Target, the sigma D regulator from Colwelliaceae: MQIKTEIINHVLELNEQTINNWLLERHKVLIAYCDLAGLTPNEQNEGALPQNFYIKHFCQILMDYISAGHFDIFEKIISAYQYSAYDSTPYLHEIYPKILVSTDLALQFNDKYAETIIEEHLNAFDDNLSLLGKHLEQRFELEDSLLQSASIN

Starting design, a 71-residue minibinder: QRSSAFNEELLERVQARVDRFLESYVAVYGDDSLIEPSARILAEGRRERSVSGAIRELVALFSPALERRLA

A model of the two together, with the target as the first chain:
Amino acid sequence: MQIKTEIINHVLELNEQTINNWLLERHKVLIAYCDLAGLTPNEQNEGALPQNFYIKHFCQILMDYISAGHFDIFEKIISAYQYSAYDSTPYLHEIYPKILVSTDLALQFNDKYAETIIEEHLNAFDDNLSLLGKHLEQRFELEDSLLQSASIN
Amino acid sequence: QRSSAFNEELLERVQARVDRFLESYVAVYGDDSLIEPSARILAEGRRERSVSGAIRELVALFSPALERRLA
Repeated sequence: MQIKTEIINHVLELNEQTINNWLLERHKVLIAYCDLAGLTPNEQNEGALPQNFYIKHFCQILMDYISAGHFDIFEKIISAYQYSAYDSTPYLHEIYPKILVSTDLALQFNDKYAETIIEEHLNAFDDNLSLLGKHLEQRFELEDSLLQSASIN
Repeated sequence: QRSSAFNEELLERVQARVDRFLESYVAVYGDDSLIEPSARILAEGRRERSVSGAIRELVALFSPALERRLA
């Protein structure tokens, strides 16, 4: 286990800048999310929806983050596991399906709020943002567990 | 006028990531079967101005390939 962990860390170090940039994008998602949550009516300004460009900004960085995971980062992590002969069965059966749930929710949020927003979706904004935040938190924990092979032990 | 110009930059980043994924996948497995469907999905995403639609279809296309890679 310790030798496999060292090999995985070495492979990830070869992609260190890419992984660090991805984690910086995650930080931007978190900041933009908190900005939107701070603009909701529960901060004593009832009836006010966040300005459209704040919502679009969040949606854009969210889509950028989601796509970076699926088409860049997850492949690099899986390659590190396979190079080390690490058992990736937990990733396939336990982690990736849960990440897909959060991806689908993020895509649905973008469908509703990135462009023209119908009245039904305006009324549900606070609930949908809160639900998305919960699933993003779970996703980030799952992604962290993929990066931290030592925590698996 | 619609705000499609910004969505084009994001979709271009998505395409770049997909192209790198496909390049690696072909190099490792010799399987180029995902190239044409990926290009079709990205072209449709541009026509529909829908980044989330393109990502949704690309994730659906690539998930079975990723699962086979792990099995």

The site is largely helical. Binder helix 1 runs along target Gln60, Asp64 and Ser67, while helix 3 reaches from target Leu107 and Asp111 to Ile78 and Leu92. Target Phe71 lies between the two. All structures and binding effects here are model predictions, and experiments might show otherwise. Mutations always refer to the binder.

F6E is predicted to help binding. In helix 1, Phe6 only rests against target Gln60, whereas Glu6 keeps that contact and adds a hydrogen bond. A carboxylate probably suits this polar patch, near target Lys56, better than an aromatic ring. This variant becomes the working design.

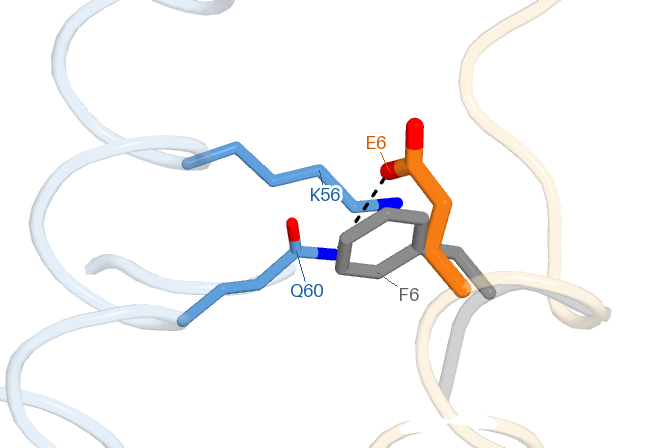
F6E beside target Lys56 and Gln60, with the old side chain gray, the new one orange and target residues blue. These views use one predicted model apiece and draw its polar contacts as dashes; the text goes by what most predictions agree on, which may be fewer bonds.

Against the working design, the L10Q, V59L, F62W variant ranks lower for predicted binding. Gln10 hydrogen-bonds to the backbone of target Gln60 but gives up leucine's contacts with Met63 and Asp64. In helix 3, Leu59 still meets target His70 and Phe71, and Trp62 still meets Phe71. Their added bulk finds no new partners and may crowd the interface.

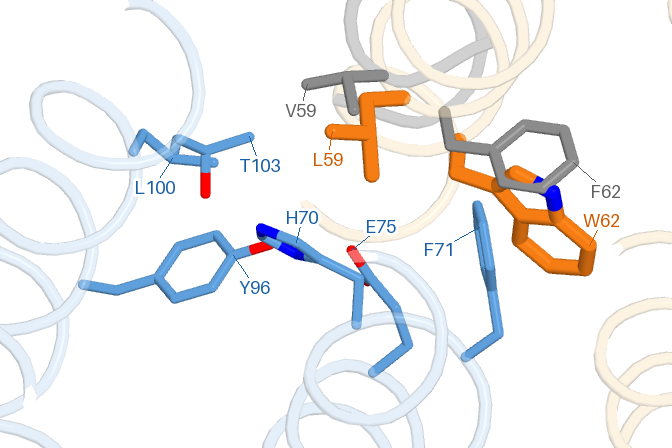
V59L and F62W near target His70, Phe71 and Tyr96.

The set R2V, V18I, V28K roughly matches the working design in predicted binding. Loop position 2 has no lasting contact either way. In helix 1, Ile18 touches target Phe71 as valine does, and position 28 gains a hydrogen bond to target Gln82 without evident benefit. The set is not kept.

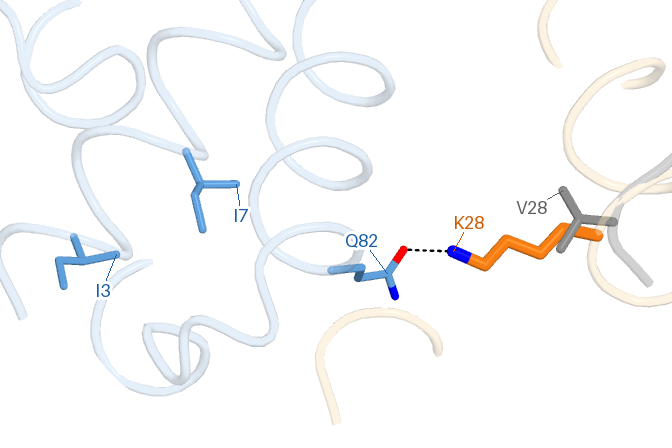
V28K near target Ile3, Ile7 and Gln82.

R17I, F21H and L70Y together are predicted to hurt binding severely. The mutations replace Arg17, which bonds to target Asp64 and Ser67; Phe21, which lies against target Glu75; and Leu70, which meets target Ile78 and Leu92. The variant cannot be placed reliably on the target, so its contacts and the mutation responsible remain unknown.

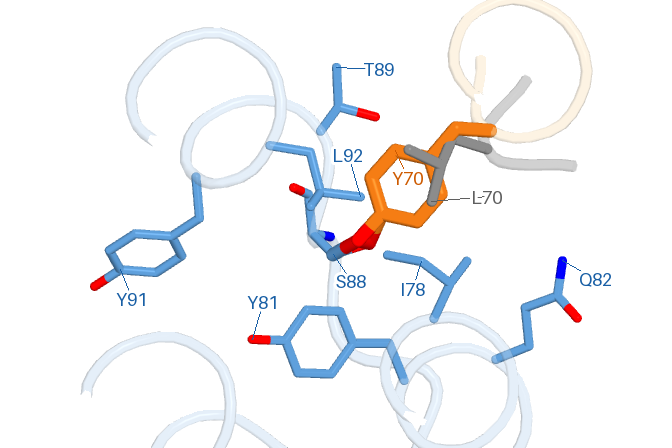
L70Y near target Ile78, Tyr91 and Leu92.

The L10Q, I55L, L66I variant ranks about level with the working design for predicted binding and is set aside. Gln10 again bonds to the backbone of target Gln60. In helix 3, Leu55 keeps target Met63, Ser67 and Leu107 but loses Phe71, while Ile66 adds Glu75 to its contacts with Ile78 and Tyr96. Tolerance of L10Q here suggests that the earlier decline involves V59L or F62W.

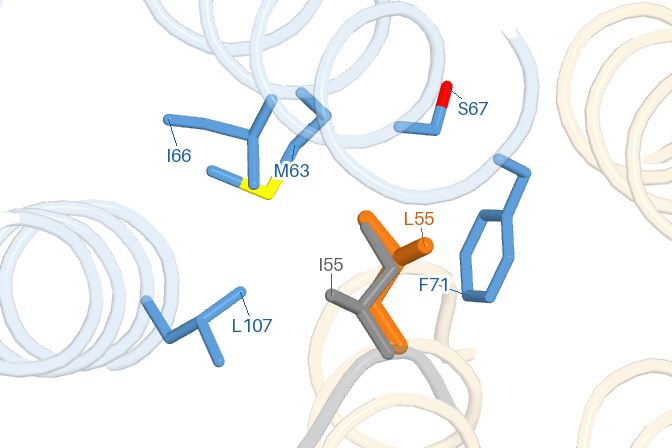
I55L among target Met63, Ser67, Phe71 and Leu107.

E23R leaves the working design essentially unsurpassed and unharmed in predicted binding. Neither side chain at this helix 1 position engages the target, which probably explains why reversing the charge matters little.

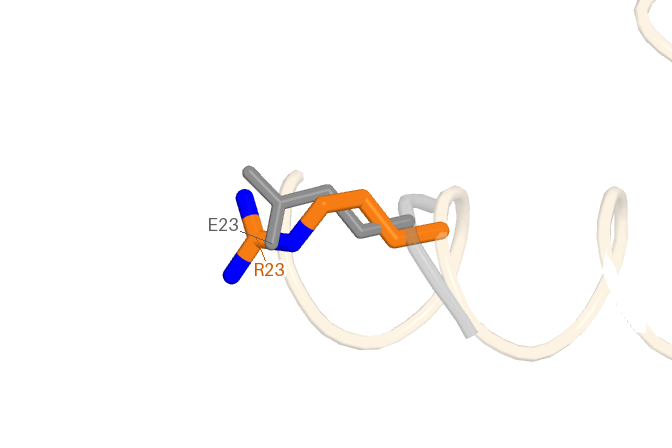
E23R, with no target residue close enough to be drawn.

L10F is predicted to weaken binding greatly. Phe10 retains target Met63 and Asp64 but loses Gln60, and binder Arg13 and Ser52 also lose contacts. The rigid ring may be too large for this spot, disturbing how the helices sit.

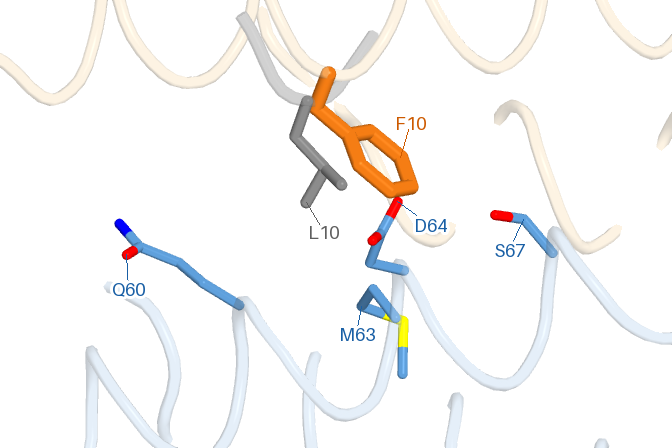
L10F beside target Gln60, Met63, Asp64 and Ser67.

L66R ranks about equally with the working design for predicted binding and is not adopted. Like leucine, Arg66 lies against target Ile78 and Tyr96, and it adds a salt bridge to Glu75 and hydrogen bonds to Tyr96 and the His70 backbone. The cost of partly burying a charge may offset these gains.

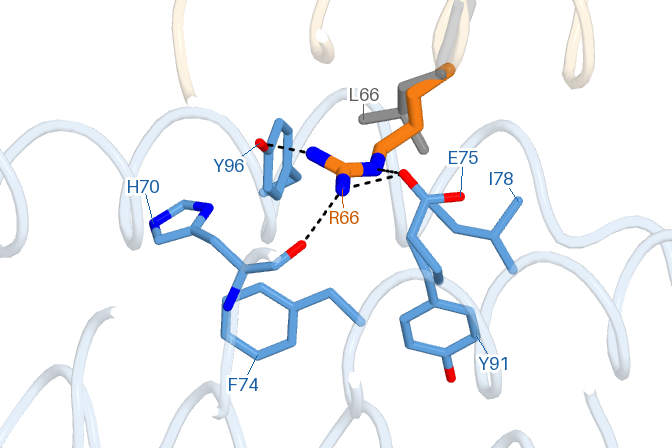
L66R among target His70, Glu75, Ile78 and Tyr96.

The set L10G, S52A, R69Q outperforms the working design in predicted binding and replaces it. Gly10 gives up leucine's contacts. In helix 3, Ala52 keeps only a contact with target Asn110, losing Leu107 and the hydrogen bonds to Asn110 and Asp111. Gln69 just grazes target Gln82, whereas arginine bonds to Glu75, Ser79 and Gln82. Meanwhile, binder Arg17 shifts its salt bridge from target Asp64 to Asp72. Smaller side chains may let the helices settle better, but no single mutation can be credited.

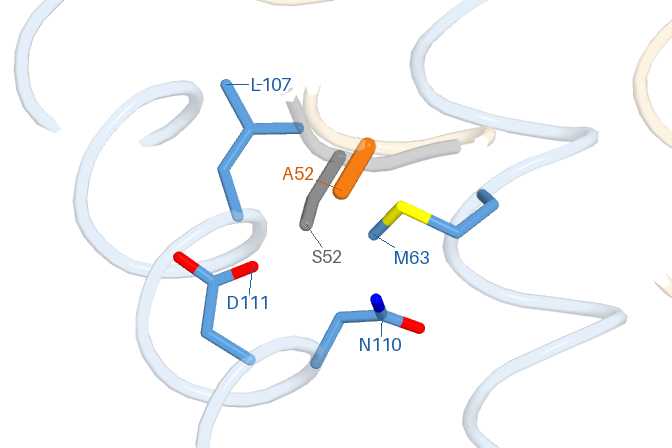
S52A beside target Met63, Leu107, Asn110 and Asp111.

G53L appears neutral for predicted binding and is not kept. Although next to Ala52 in helix 3, neither glycine nor leucine holds a contact with the target. A salt bridge from binder Arg17 to target Glu25 disappears at no apparent cost.

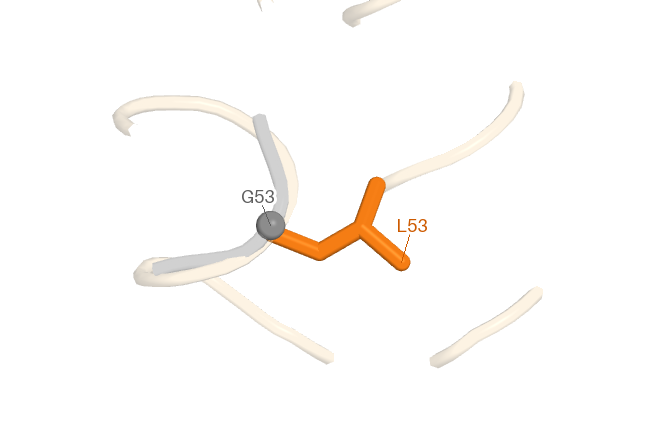
G53L, with no target residue close enough to be drawn.

The E6P, R13H, A27Q variant ranks close to the working design for predicted binding and is set aside. In helix 1, Pro6 merely touches target Gln60, whereas Glu6 bonds to it and, in the working design, pairs with Lys56. His13 trades a salt bridge to target Asp64 for a hydrogen bond, and Gln27 loses a faint contact with target Ile7. Binder Arg17 regains Asp64 in place of Glu25, which may partly compensate.

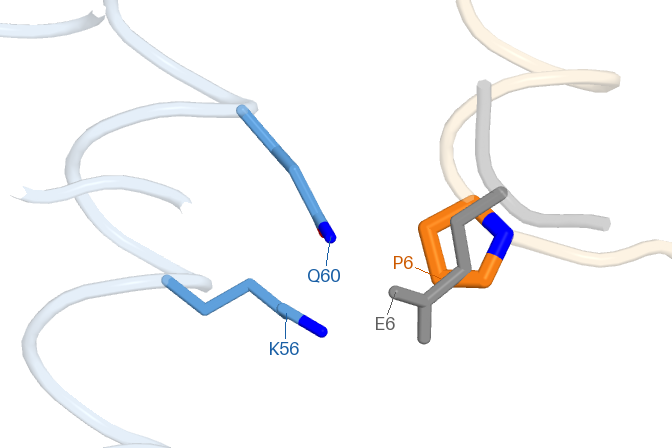
E6P beside target Lys56 and Gln60.

The set S4G, E6T, R17H underperforms the working design in predicted binding. Loop position 4 stays clear of the target, and Thr6 loses the bonds to target Lys56 and Gln60. His17 meets target Ser67, Ala68 and Phe71 and hydrogen-bonds to Asp72, but lacks arginine's salt bridges and its bond to Ser67. Since Pro6 is tolerated without those bonds, the shorter, largely uncharged histidine is the likelier cause.

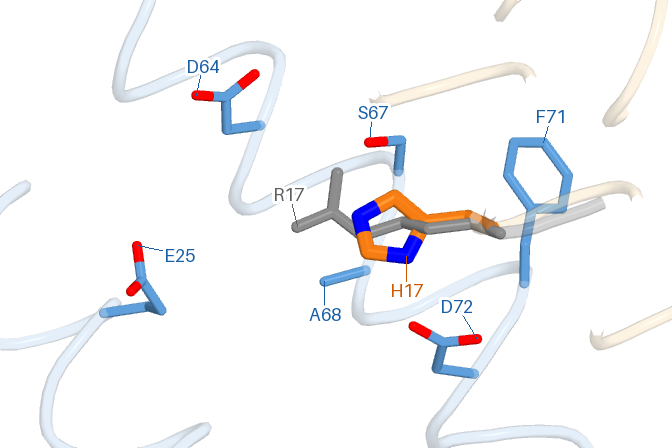
R17H near target Glu25, Ser67, Phe71 and Asp72.

R17I, R56K and Q69Y together are predicted to reduce binding sharply. Ile17 touches target Ser67 and Phe71 but cannot bond to the nearby acidic residues. In helix 3, Lys56 keeps target Leu107 but loses the salt bridge to Asp111. Tyr69 gains contacts with target Glu75 and Ile78, including a hydrogen bond to the former. The lost charge pairs plausibly outweigh that gain, though the effects cannot be separated.

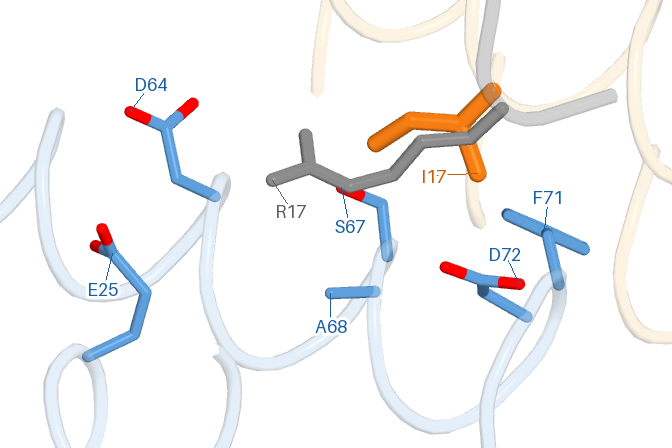
R17I near target Glu25, Asp64, Ser67, Phe71 and Asp72.

L58M ranks about the same as the working design for predicted binding and is not adopted. Both side chains reach target Phe71 from helix 3, so flexible methionine seems an adequate substitute for leucine against this ring.

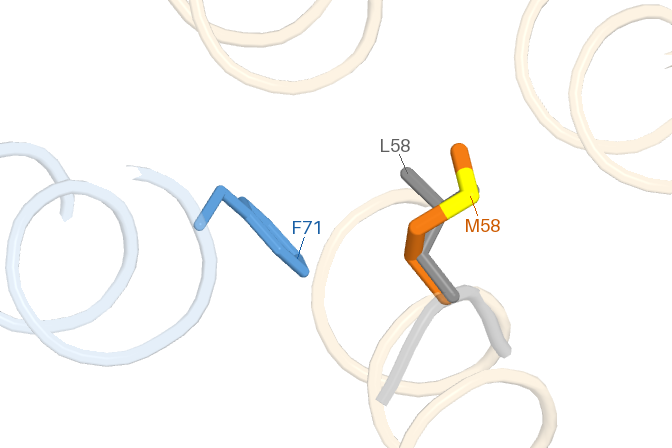
L58M beside target Phe71.

R2S roughly matches the working design in predicted binding and is also set aside. Loop residue Arg2 only brushes target Glu115, so serine presumably gives up little in losing that contact.

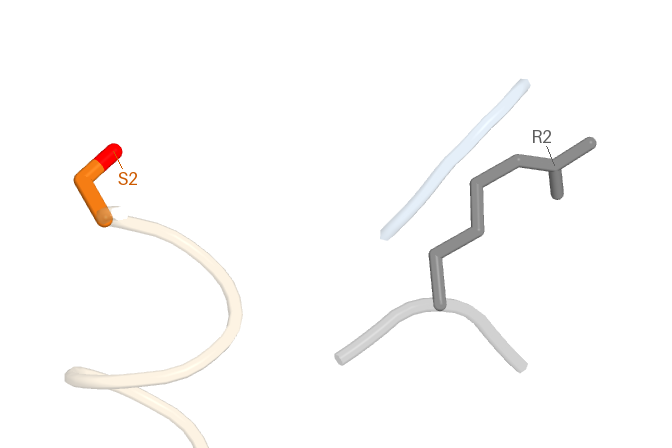
R2S, with the old binder laid onto the new pose and no target residue close enough to be drawn.

A52L is predicted to impair binding severely. Leu52 reaches target Met63, Leu107 and Asp111 as well as Asn110. However, binder Ile55 loses target Ser67 and Leu107, and binder Arg17 loses its hydrogen bond to Ser67. Where serine and alanine fit, leucine probably acts as a wedge.

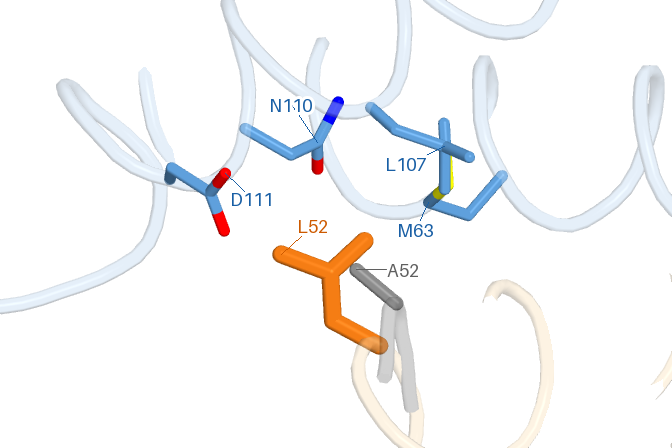
A52L among target Met63, Leu107, Asn110 and Asp111.

The best design overall carries F6E, L10G, S52A and R69Q, and is predicted to bind better than the starting design, with a confidently modelled interface.

Final design: QRSSAENEEGLERVQARVDRFLESYVAVYGDDSLIEPSARILAEGRRERSVAGAIRELVALFSPALERQLA

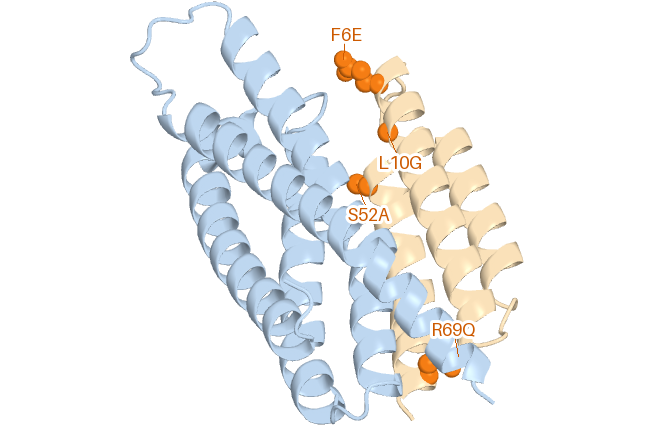
The final complex, with the target pale blue, the binder pale orange and side chains that differ from the start as orange spheres.

For this target, the predictions favor a hydrophobic center bordered by complementary charges. Binder Val18, Phe21, Leu58, Val59 and Phe62 surround target Phe71, Ile55 meets target Met63 and Leu107, and Leu66 and Leu70 cover target Ile78. Conservative changes appear tolerated at positions 18, 55, 58 and 66, while enlarging 59 and 62 together is suspect.

Among polar positions, the predictions favor Arg17 facing target Ser67 and Asp72. Every variant replacing it fares worse, although each carries other mutations. Arg56 opposite target Asp111 is also worth keeping on weaker evidence, and glutamate is preferred to phenylalanine at position 6, beside target Lys56 and Gln60. Position 52 is best kept small, and position 10 no larger than leucine. The clearest things to avoid are phenylalanine at 10 and leucine at 52, while added contacts at 28 or 66 and changes away from the interface bring no predicted gain.